# Substitutions in a nanobody against a Phnomibacter DUF982 protein

A helical leucine stands out in the binding site on the target, a DUF982 domain-containing protein from Phnomibacter: the starting nanobody gathers its CDR2 side chains around it. All structures and outcomes here are computed, and experiments might show something different.

Target sequence: MRNFTPEDLIAFHYNESSLTDTVAIAEALESSWPLQEKYRVIQDAARSLDRAKTAPRRQSVEAILAYGMAEIDTPTME

Starting nanobody, numbered sequentially along the chain: QVQLQESGGGLVQAGGSLRLSCAASGSISSNDPMGWYRQAPGKQREFVAISRNDDTLYAGSVKGRFTISRDNAKNTVYLQMNSLEPEDTAVYYCNVIFDGQVYWGQGTQVTVSA

That leucine, target L19, meets binder I50, R52, D55 and L57. CDR1 lies against target N15 and T22, CDR3 reaches target F12, A26, Y39 and Q43, and the framework covers target V23, E27 and E30. Substitutions always refer to the binder, and the starting design is the first running best.

## D55F

D55F in CDR2 comes out far behind the starting design in the prediction. The original aspartate rests against target L19. Phenylalanine might seem a natural partner for leucine, but the mutant cannot be placed reliably on the target, so its contacts are unknown.

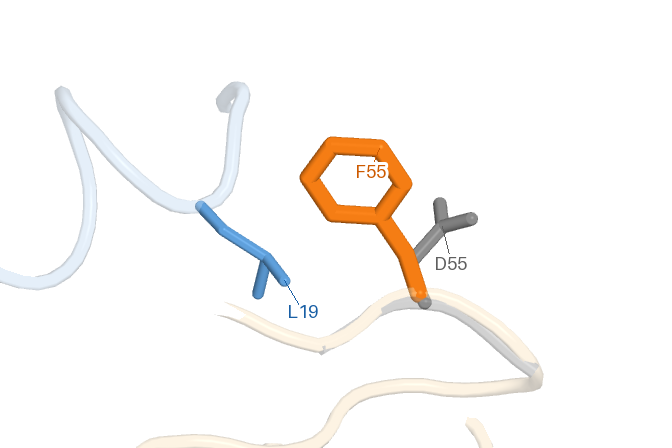
D55F beside target L19, overlaid on the earlier pose, with the old side chain gray, the new one orange and target residues blue. Dashes in these pictures mark polar contacts in a single prediction; a bond that most other predictions lack is treated as absent in the text.

## L57N

L57N, also in CDR2, is expected to reduce affinity. Asparagine still touches target L19 and adds a hydrogen bond to target T20. That bond probably fails to repay the loss of a nonpolar leucine pairing.

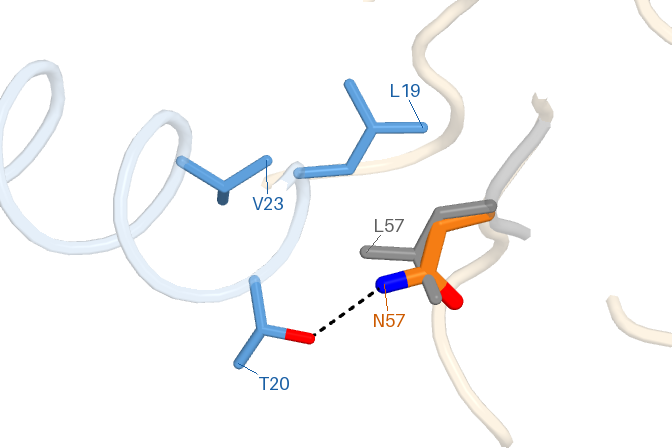
L57N with target L19, T20 and V23.

## G100D

With G100D in CDR3, the mutant falls behind in the prediction. Glycine bonds through its backbone to target Y39 and Q43. Aspartate keeps the backbone bond to Q43 and uses its side chain to bond to target H13 and Y39, while binder Q101 loses its bond to Q43. Fitting a side chain here may disturb the loop.

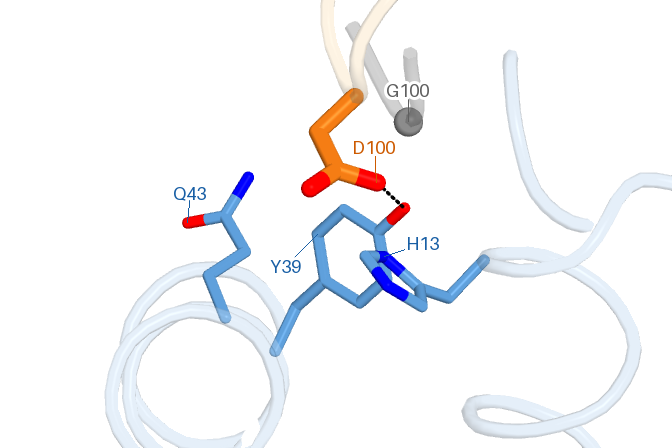
G100D with target H13, Y39 and Q43.

## P33F

The prediction puts P33F, in CDR1, behind the running best. Proline touches target T22, and the ring extends this contact to target N15 and L19. Binder R52, however, leaves L19 and shifts its hydrogen bond from the backbone of target S17 to that of N15, suggesting that the ring displaces a useful neighbor.

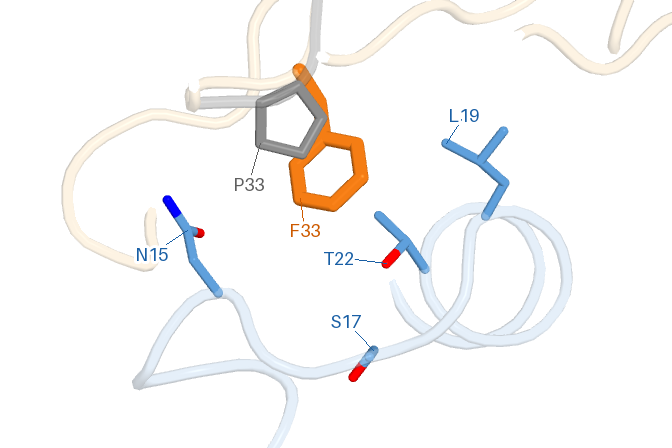
P33F with target N15, S17, L19 and T22.

## D55W

D55W is expected to reduce affinity sharply. Tryptophan replaces the aspartate beside target L19, and no dependable binding geometry emerges. Together with D55F, this suggests that the position has little room for an aromatic ring.

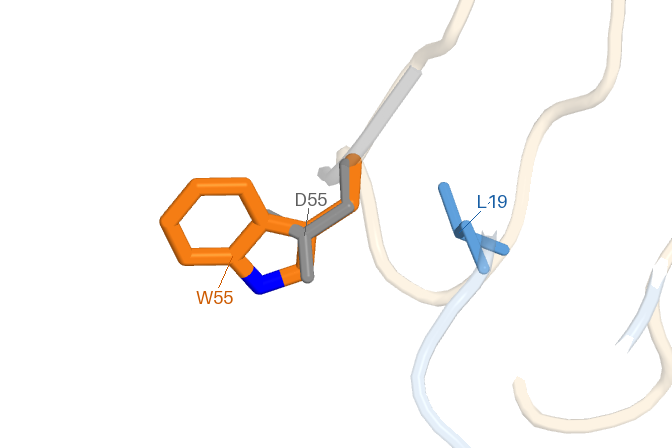
D55W overlaid on the earlier pose, beside target L19.

## N31D+D55S+L57K+G100V

N31D+D55S+L57K+G100V comes out far behind in the prediction. It alters a glancing contact with target N15, the packing around target L19, and the glycine that bonds to target Y39 and Q43. The mutant's placement is uncertain, and no single substitution can be blamed.

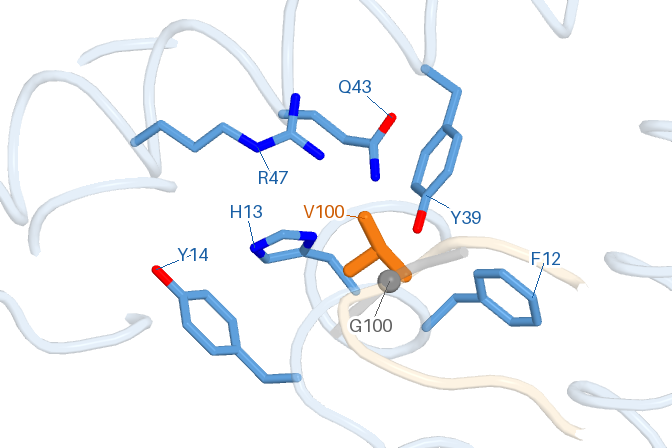
G100V overlaid on the earlier pose, near target H13, Y39, Q43 and R47.

## D55S

Alone, D55S comes out about level in the prediction and is not carried forward. Serine touches target L19 as aspartate does, although binder Q101 loses its hydrogen bond to target Q43. Small size appears to matter more than charge at position 55.

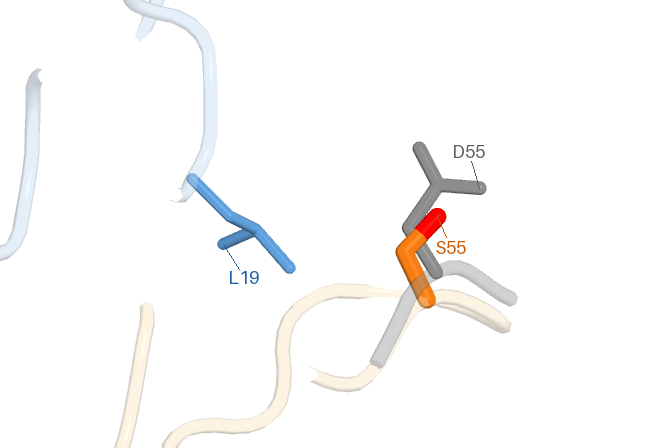
D55S beside target L19.

## I50L+G100E

A large reduction in affinity is expected from I50L+G100E. Binder I50 normally lies against target L19 and V23, while G100 bonds to target Y39 and Q43. Reshaping the former or enlarging the latter could spoil the fit, but the modelled complex is too uncertain to say which.

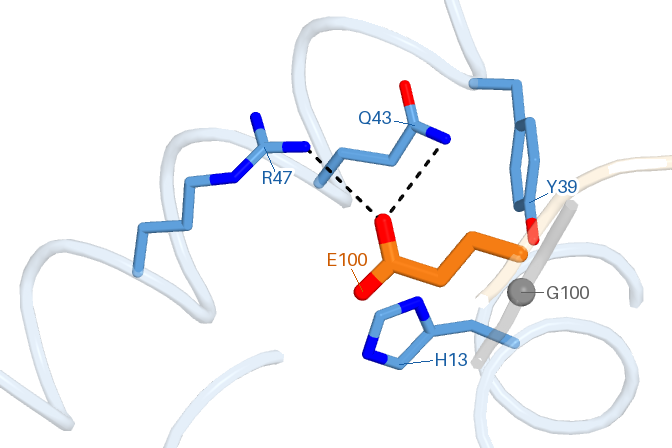
G100E with target H13, Y39, Q43 and R47.

## D32N+V102I

D32N+V102I is expected to enhance affinity and becomes the running best. In CDR3, isoleucine retains valine's contact with target A26 and, with its extra carbon, also reaches target F12. In CDR1, residue 32 trades its hydrogen bond to target N15 for a faint contact, and binder P33 settles against N15. Fuller nonpolar packing is a plausible cause, though either substitution may contribute.

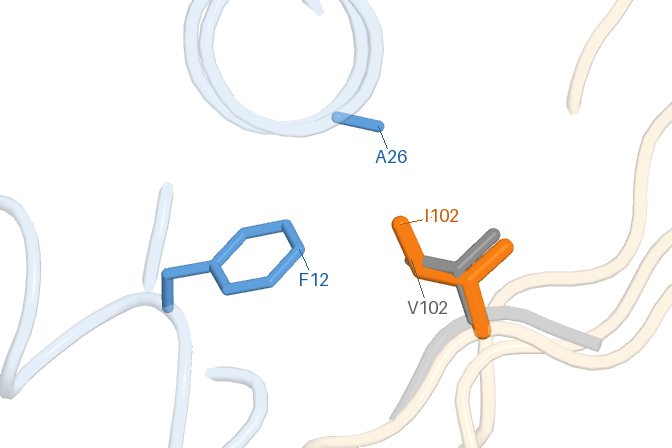
V102I with target F12 and A26.

## L57G

L57G comes out behind the new running best in the prediction. Glycine only grazes target L19, and binder P33 loses contact with target N15. As with L57N, the likely cost is poorer nonpolar cover for L19.

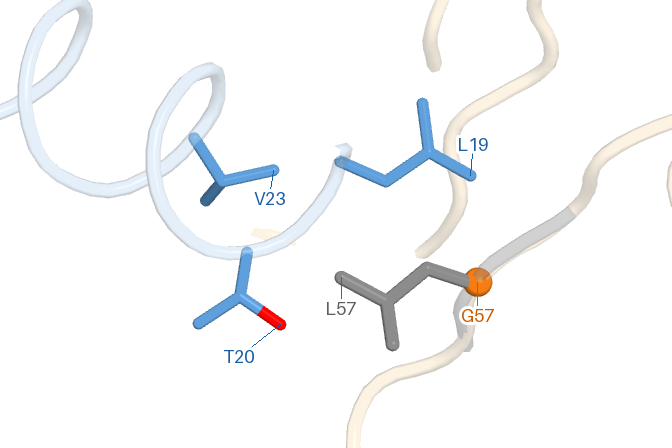
L57G with target L19, T20 and V23.

## I50W+R52L

The prediction places I50W+R52L far behind. The pair puts a bulky ring where isoleucine meets target L19 and V23, and removes the arginine that touches L19 and bonds to the backbone of target S17. Either could be costly, and there is no trustworthy pose to distinguish them.

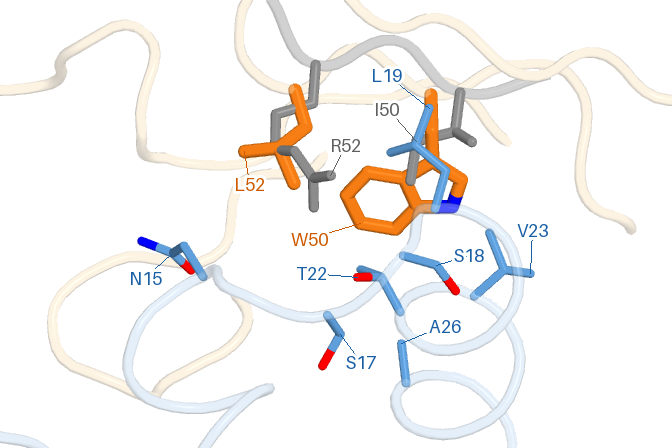
I50W+R52L with target residues including N15, S17, L19 and V23.

## P33R

P33R comes out ahead in the prediction and joins D32N+V102I in the running best. Arginine keeps proline's packing against target N15 and T22, and hydrogen bonds to both and to the backbone of target F12. Binder R52 and the backbone of binder N31 also gain bonds to N15, while binder D55 leaves target L19. Unlike phenylalanine, arginine is flexible and donates hydrogen bonds, which probably suits this polar patch.

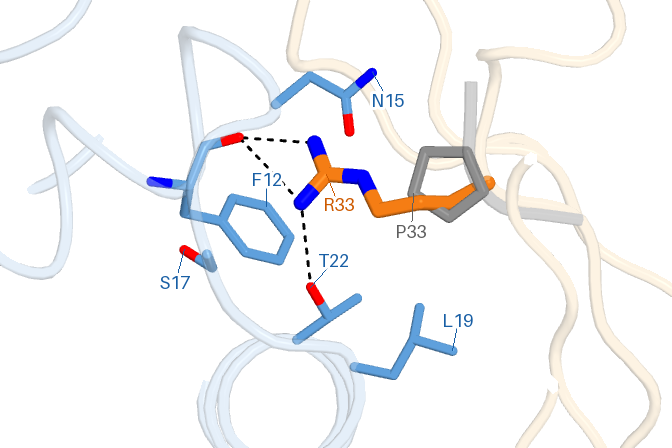
P33R with target F12, N15, S17, L19 and T22.

## N32D

Restoring aspartate with N32D is expected to reduce affinity. Asparagine has no persistent target contact in this background, and aspartate only brushes target N15, so the contacts do not explain the result.

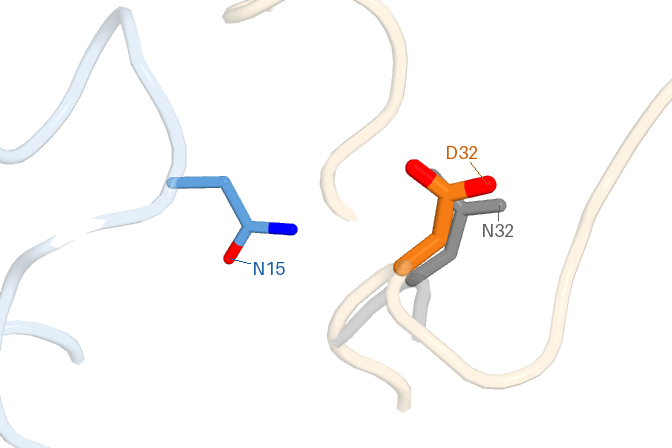
N32D beside target N15.

## G100Y

G100Y falls far behind in the prediction. Tyrosine preserves the backbone bonds to target Y39 and Q43 and leans on target H13, but binder D99 loses its backbone bond to target R47. As with G100D, a neighbor loses a bond, suggesting that the loop depends on glycine's size or flexibility.

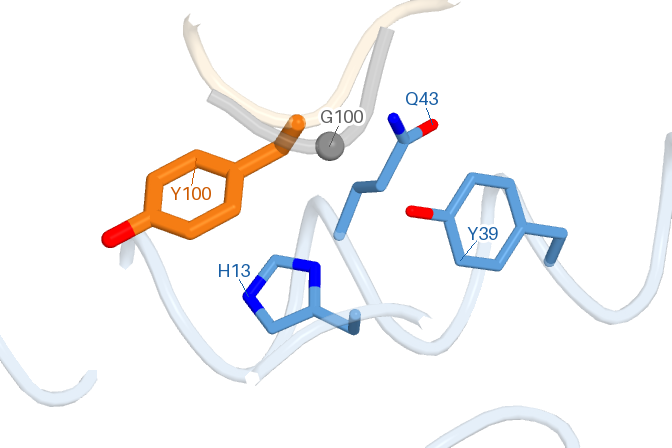
G100Y with target H13, Y39 and Q43.

## R33G+L57A+I97L+I102K

Affinity is expected to drop steeply with R33G+L57A+I97L+I102K. The mutant removes the arginine bonded to target F12, N15 and T22, trims the cover on target L19, reshapes a contact with F12, and puts a charge where isoleucine meets F12 and target A26. Its position on the target is unresolved, and the effects cannot be separated.

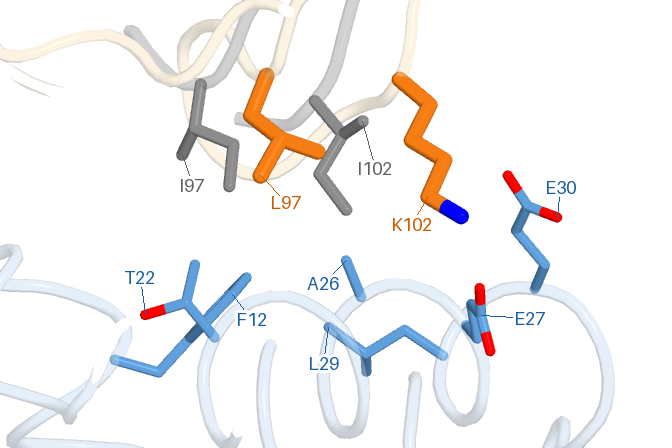
I97L+I102K with target residues including F12, T22, A26 and E30.

## N31T+N32D+F98K+Q101D

N31T+N32D+F98K+Q101D comes out ahead in the prediction and becomes the running best. Binder Q101 only skims target Q43 and R47, whereas aspartate forms a hydrogen bond with Q43 and a salt bridge with R47. Binder T31 keeps the backbone bond to target N15, and residues 32 and 98 have no lasting target contact before or after. The charge pair is a plausible source of the gain, but no mutant isolates it. N32D is carried along despite being unfavorable alone.

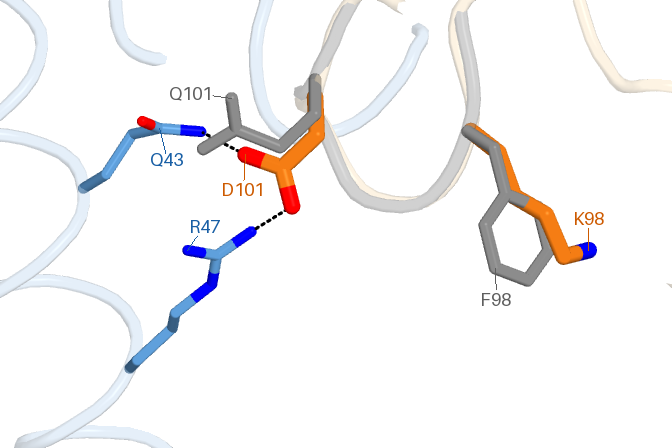
F98K+Q101D with target Q43 and R47.

## The final design: N31T+P33R+F98K+Q101D+V102I

This design is the best overall, far ahead of the start in the prediction, and its interface is modelled with confidence. Position 32 is back to its original aspartate.

Final sequence: QVQLQESGGGLVQAGGSLRLSCAASGSISSTDRMGWYRQAPGKQREFVAISRNDDTLYAGSVKGRFTISRDNAKNTVYLQMNSLEPEDTAVYYCNVIKDGDIYWGQGTQVTVSA

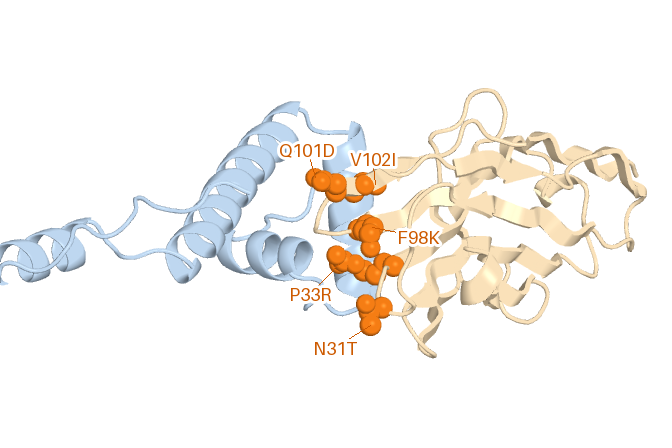
The final complex, with the target pale blue, the binder pale orange and side chains that differ from the start as orange spheres.

## What the target wants from a binder

The predictions favor hydrogen bond donors around target N15, S17 and T22, supplied by binder R33 and R52. P33R is the only substitution to come out ahead on its own. They also favor nonpolar cover for the helical surface: binder F47, I50 and L57 over target L19 and V23, and binder I97 and I102 over target F12 and A26. In CDR3, the preferred design keeps G100 against target Y39 and Q43 and sets an acidic D101 opposite target R47, although support for D101 and I102 comes only from combined substitutions. Framework W104 retains its hydrogen bond to target E30.

The predictions argue against aromatic rings at binder positions 33 and 55, a polar or missing side chain at 57, and replacing glycine at 100. A new contact is a poor guide when it comes at the expense of nonpolar packing or a neighbor's hydrogen bond.